A phenylalanine in a surface loop marks this site on a 4'-phosphopantetheinyl transferase superfamily protein from Polaribacter, beside helices rich in aromatic and charged side chains. The binder is a 71-residue miniprotein. All structures and binding changes here are computational predictions, not observations.

Target: MIGNDIVDLKLAKKQSNWQRKGFLNKQFSASEIKAIRNSEKPFELVWLFWSMKEAAYKSYLKSNTKRFFAPKKFNCCITSKNEGLVNFLDVEFRINYNITKDYIHSWVAQKGSKNLIQKSFFIADERQQSTITNQSLLANFTDDISINKNEIGIPYLTKLNKKLPISISTAHHGNYGAYAILHL

Starting binder: MDFADDEDPDSELFLAFEAFLDSRGASRRGLSEKELERLFDEFLRIYRRQHPGIKDDDFDAFLTLRWFRAV

Co-folded model of the target and the binder:
């Protein structure tokens, strides 16, 4: 099952105080905190880890359709350029990511030759975030395919009112949108 | 499964928001992003009145809502 997340870095700096008392200790593991403190760009690494946690959580939630708040338990590490891992309980998520000066895009990586499509893009009008993101995803499909959401808002695709064997994830933040598509 | 940490202000905010949505009959319905934001804004006003000593830096409303929306 797929998950992705996107972070507008300029907006994230305005919206959250990652240096507030207790935040790192409550939401990050000891190994994550060590990595953040040793980083040349600690702000960027905090948000990279957070985006990886959210991407993994979105993937996990597709099998467990009940929300919970446990960012610290989604334990992140960087394994190579643009690659990392998130460990939650006995589940390991492979994560790929792309960092630019403006945004971070993280998504659950898939093993092998499965069709994984991922994309990030600029959104000029923040009021159109959801509309533009959904339209950009749907441009990969024929006009008879629609995005639907379950009771808690998890997206899925339908054709002729039948759910397709395709896992999707959408995200947007500030001036950026992203999606991931995995044919099952 | 309950992963809440009672000493974590962000976890407390998240649980309180879930309880707020339950009290409004909204936790089991598909909510638009706009409706969820409106309900969170209303919840946060109520939450702050109920906790008059709490400071804006004691929790992260943005991260709490962001995690709640991560579906």
């Amino acid at each position: 099952m797929i998950g992705n997340d996107i972070v507008d870095l300029k907006l994230a700096k305005k919206q959250s105080n990652w240096q507030r008392k207790g935040f790192l200790n409550k939401q990050f593991s000891a190994s994550e905190i060590k990595a953040i403190r040793n980083s040349e760009k600690p702000f960027e690494l905090v948000w990279l880890f957070w985006s990886m946690k959210e991407a993994a959580y979105k993937s996990y939630l597709k099998s467990n359709t009940k929300r919970f708040f446990a960012p610290k338990k989604f334990n992140c590490c960087i394994t190579s350029k643009n690659e990392g891992l998130v460990n939650f309980l006995d589940v390991e998520f492979r994560i790929n990511y792309n960092i630019t000066k403006d945004y971070i895009h993280s998504w659950v990586a898939q093993k092998g030759s499965k069709n994984l499509i991922q994309k990030s893009f600029f959104i000029a009008d923040e009021r159109q975030q959801s509309t533009i993101t959904n339209q950009s995803l749907l441009a990969n499909f024929t006009d008879d395919i629609s995005i639907n959401k379950n009771e808690i808002g998890i997206p899925y695709l339908t054709k002729l009112n039948k759910k397709l064997p395709i896992s999707i994830s959408t995200a947007h933040h500030g001036n950026y949108g992203a999606y991931a598509i995995l044919h099952l | 499964m309950d992963f809440a940490d009672d000493e974590d202000p962000d976890s407390e905010l998240f649980l309180a928001f879930e309880a707020f949505l339950d009290s409004r009959g909204a936790s089991r319905r598909g909510l638009s992003e706009k409706e969820l934001e409106r309900l969170f804004d209303e919840f946060l006003r109520i939450y702050r009145r109920q906790h008059p000593g709490i400071k804006d830096d004691d929790f992260d409303a943005f991260l709490t809502l962001r995690w709640f929306r991560a579906v």

At the start, binder helix 1 lies against that phenylalanine, target F69, while helix 3 runs along target W47, W50, E54 and Y57. Each trial makes swaps in the working design, the best binder so far.

Trial 1, F3→H/S11→A/R66→W, is predicted to bind about as well as the working design. Binder W66 trades arginine's salt bridges with target D5 and E54 for packing against target V7, W47, W50 and H173, perhaps an even exchange. Binder H3 keeps target F68 and F88 but leaves L89, and binder A11 still meets target F69. None is kept.

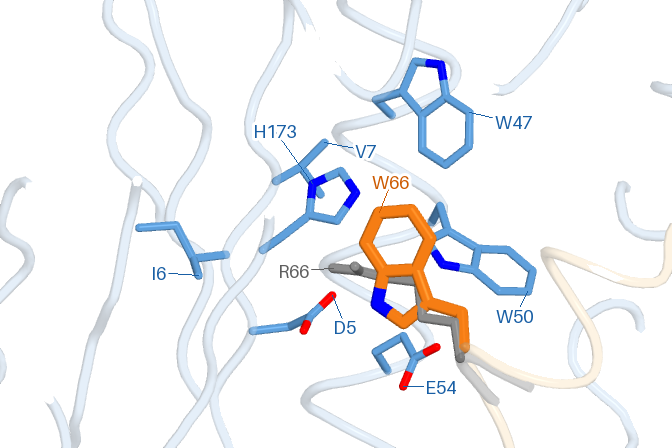
R66→W near target D5, W47, W50 and E54, with the old side chain gray, the new one orange and target residues blue. In every panel, a dashed line is a polar contact in that particular model; the text follows the consensus of the predictions, so the two can differ.

Trial 2, E18→D, has an estimated affinity close to the working design's. Binder E18 only grazes target R67, whereas aspartate forms a salt bridge with it. Competition from water may limit that pair's value, and glutamate stays.

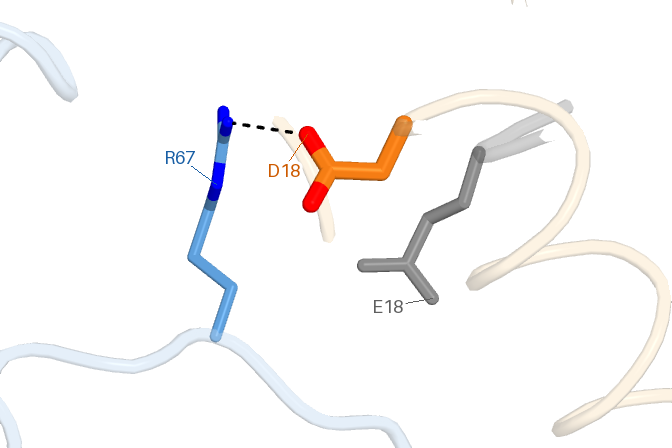
E18→D beside target R67.

With D8→S/S11→A in trial 3, affinity will probably increase. Binder S8 gives up aspartate's contact with target K26 and hydrogen bond to Q27, and binder A11 only brushes target F69. Elsewhere, the binder D57 backbone bonds to target R20, and binder L63 reaches target Q27. The benefit may come from this resettling. Both swaps enter the working design.

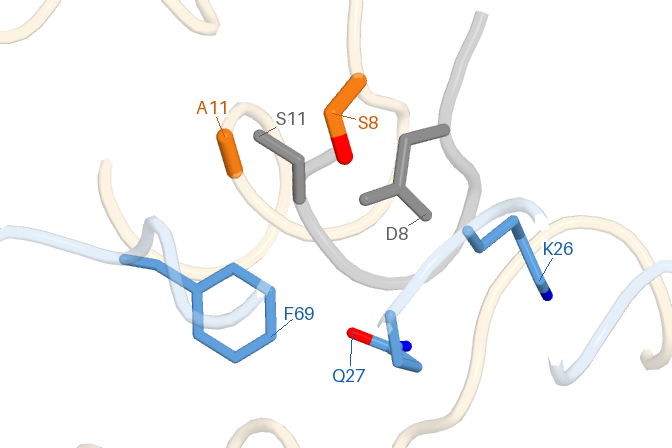
D8→S/S11→A with target K26, Q27 and F69.

Trial 4, A4→N, likely wins on predicted binding. Binder A4 has no lasting contact, but asparagine hydrogen-bonds to the target F69 backbone, and its own backbone bonds to target K73. Neighbouring binder F3 and D5 gain backbone bonds too, suggesting that one polar side chain helps fasten the whole loop. The swap is kept.

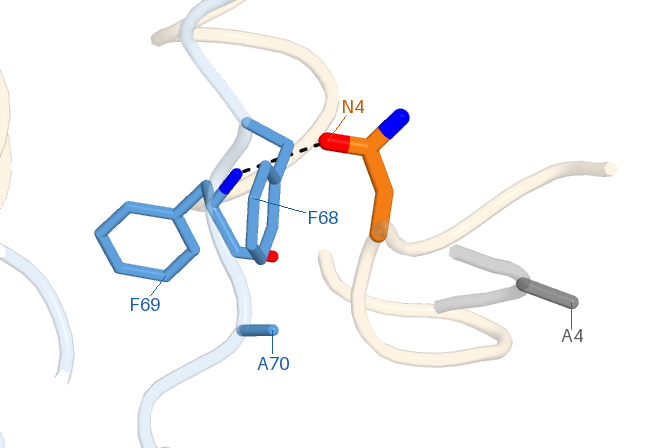
A4→N near target F68, F69 and A70, with the old binder laid onto the new pose.

Trial 5, D60→E/F68→Y, is judged worse in modelled binding. Binder D60 by now pairs with target R20 and K26; glutamate keeps both salt bridges but loses a hydrogen bond to target Q27. Binder Y68 holds target R67 as phenylalanine does. Binder N4 and D5 also lose hydrogen bonds, which may contribute. The pair is dropped.

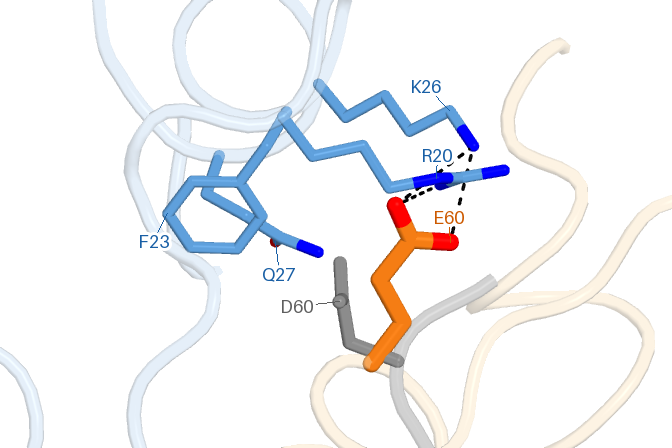
D60→E among target R20, F23, K26 and Q27.

Trial 6, K34→R/W67→H/A70→S, is predicted to bind much like the working design. Binder H67 loses tryptophan's packing against target W50, P71 and F74 but retains Y57, F69 and the bond to the target F68 backbone. Binder H67 and S70 both hydrogen-bond to target E54, possibly compensating. Binder position 34 makes no stable contact either way. Nothing carries forward.

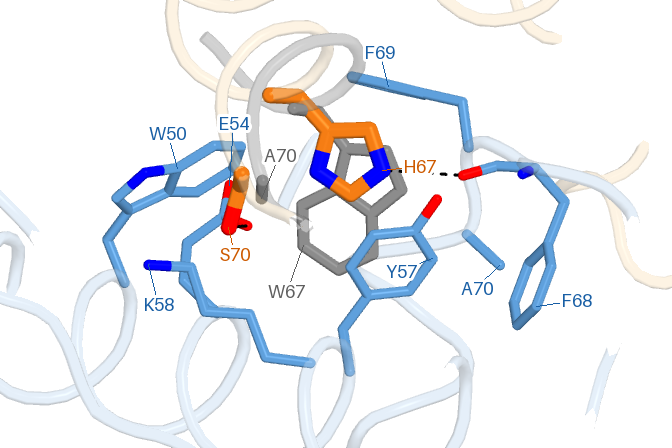
W67→H/A70→S with target W50, E54, Y57 and F69.

Trial 7, S8→P/E33→R, has a lower estimated affinity. Binder R33 keeps a bond to target H172 and adds one to Q129, but binder P8 has no settled contact and binder D5 loosens from target K72 and K73. Proline may strain that loop, though the swaps cannot be separated. Both are discarded.

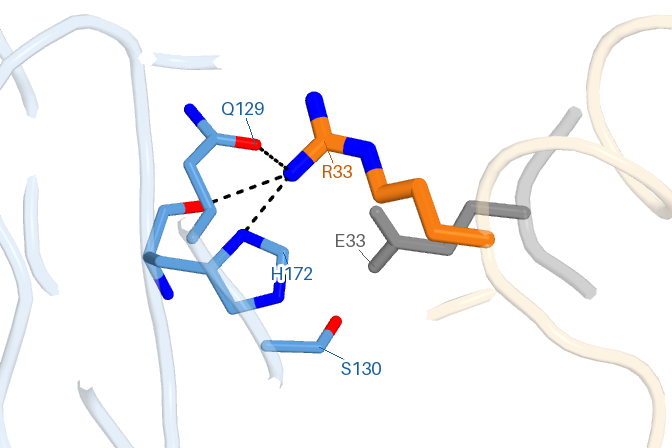
E33→R near target Q129, S130 and H172.

With D2→L/R28→W/E33→I in trial 8, affinity is expected to decrease. Binder W28 replaces a like-charge approach to target R67 with packing, but leaves target I152. Binder I33 rests on target H172 without glutamate's hydrogen bond, and binder position 2 still only skims target K73. The lost contacts may outweigh the relieved repulsion, and the working design stands.

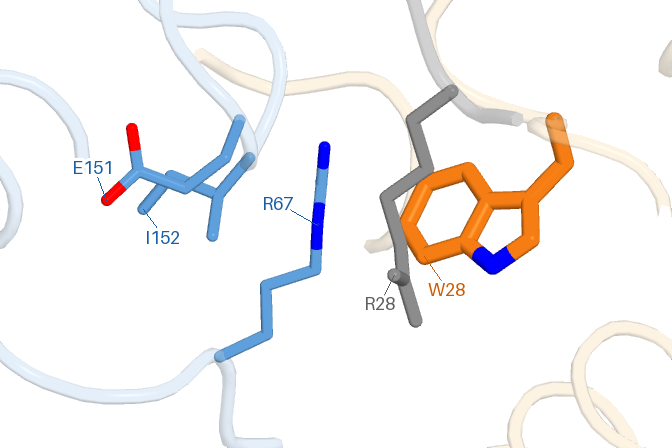
R28→W beside target R67, E151 and I152.

Trial 9, D10→N/K34→R/F68→Y, likely wins on computed binding. Binder N10, like aspartate, bonds to target Q27 and lies against F69. Binder R34 has no steady partner, and binder Y68 keeps the same hold on target R67. Binder R66 gains packing with target W50, but the contacts do not really explain the improvement. All three swaps are kept.

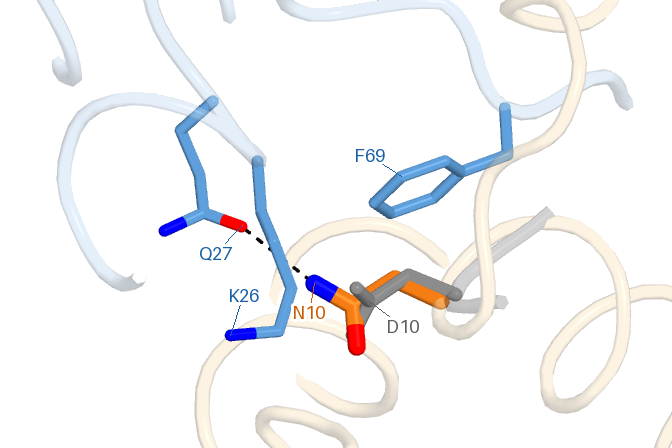
D10→N with target K26, Q27 and F69.

Trial 10, F14→E, is judged far worse in predicted binding. The binder F14 ring nestles against target R67, F68 and F69, while glutamate hardly reaches the two phenylalanines. This probably uncovers a hydrophobic patch and puts a charge beside it. Phenylalanine stays.

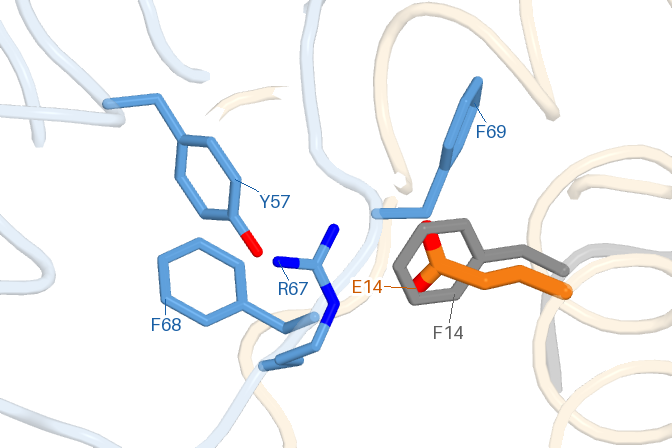
F14→E facing target R67, F68 and F69.

Trial 11, L63→A/A70→K, is modelled as a weaker binder. Binder A63 no longer reaches target F23 and W47, plausibly leaving a gap between aromatic side chains. Binder K70 gains a salt bridge with target D5 but loses target Y57. Neither swap is adopted.

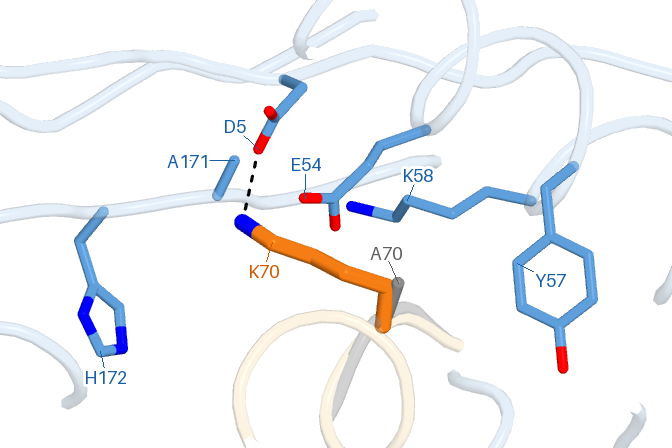
A70→K near target D5, E54, Y57 and K58.

Trial 12, D2→W/F62→Y/A70→S, has an estimated affinity below the working design's. Each new residue adds a hydrogen bond: the binder W2 backbone to target K73, binder Y62 to target H173, and binder S70 to target E54. Tyrosine, however, loses phenylalanine's packing with target W47, and the new bonds may not repay the cost of shedding water. The set is dropped.

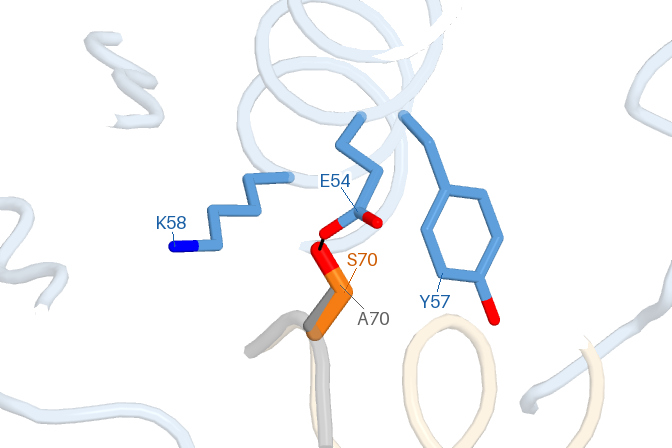
A70→S with target E54, Y57 and K58.

With R66→E in trial 13, predicted affinity will probably stay put. Binder R66 forms salt bridges with target D5 and E54 and bonds to the target I6 backbone. Glutamate forfeits these and sits near the like charge of target E54. Although binder S27 gains a bond to the target E151 backbone, the contacts leave the tie unexplained. Arginine remains.

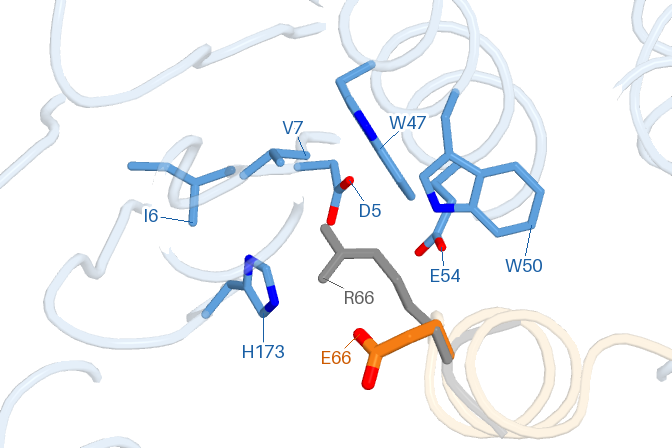
R66→E near target D5, I6, W50 and E54.

Trial 14, A70→E, likely ties on modelled binding. Binder E70 forms a salt bridge with target K58, but leaves target Y57 and approaches the negative target D5. These effects may cancel, and alanine is retained.

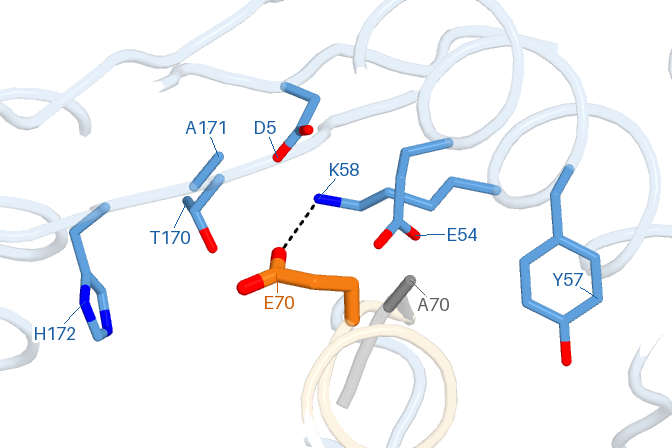
A70→E among target D5, E54, Y57 and K58.

Trial 15, E33→D/F62→D/W67→H, is judged about equivalent in predicted binding. Binder D33 keeps the bond to target H172 and adds one to S130, while binder D62 keeps target Q15 but loses W47. Binder H67 again trades some packing for a bond to target E54. Polar gains may offset the smaller contact surface. The working design is unchanged.

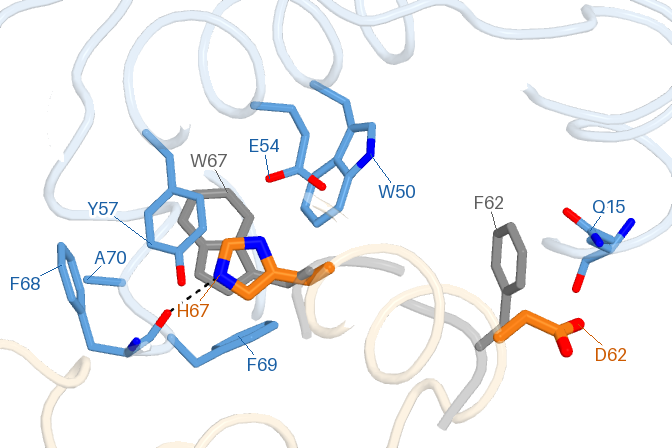
F62→D/W67→H with target Q15, W50, E54, Y57 and F69.

Trial 16, D57→N/D58→S/F59→Y, is predicted to be a weaker binder. Binder Y59 gains packing along target Q15, S16, N17, R20 and F23, but binder N57 and S58 make no lasting contact. Target R20 loses its salt bridges with both binder D57 and D60, a plausible cause of the decline. The swaps are not kept.

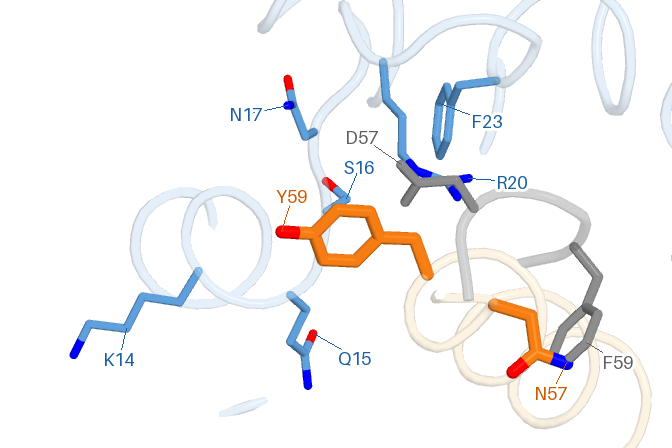
D57→N/F59→Y near target Q15, S16, R20 and F23, with the old binder laid onto the new pose.

The best design overall comes from trial 9 and carries A4→N/D8→S/D10→N/S11→A/K34→R/F68→Y. It is predicted to bind far better than the start, with a confidently modelled interface.

Final binder: MDFNDDESPNAELFLAFEAFLDSRGASRRGLSERELERLFDEFLRIYRRQHPGIKDDDFDAFLTLRWYRAV

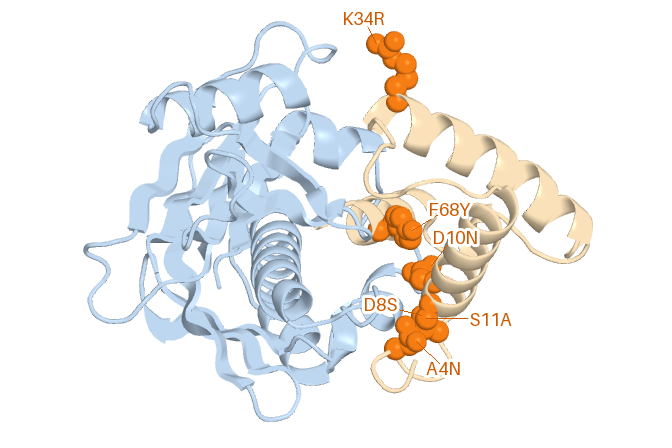
The final complex, with the target pale blue, the binder pale orange and side chains that differ from the start as orange spheres.

The predictions favor a binder that holds the target loop around F69 through both packing and hydrogen bonds. The clearest evidence, from single swaps, supports phenylalanine at binder position 14 and asparagine at 4. Combined swaps suggest, less firmly, hydrophobic binder L63 and F62 against target W47, binder aspartates 57 and 60 facing target R20, and an acid at binder 33 bonding to target H172. Neutral polar residues at binder 8 and 10 accompany predicted gains.

Binder positions 66, 67 and 70 are more tolerant than their contacts imply: glutamate ties at 66 or 70, as does histidine at 67 alongside other swaps. Above all, the predictions argue against replacing the binder F14 ring with an acid. They also caution against shrinking binder L63, placing proline at binder 8, or stripping the acidic loop that meets target R20.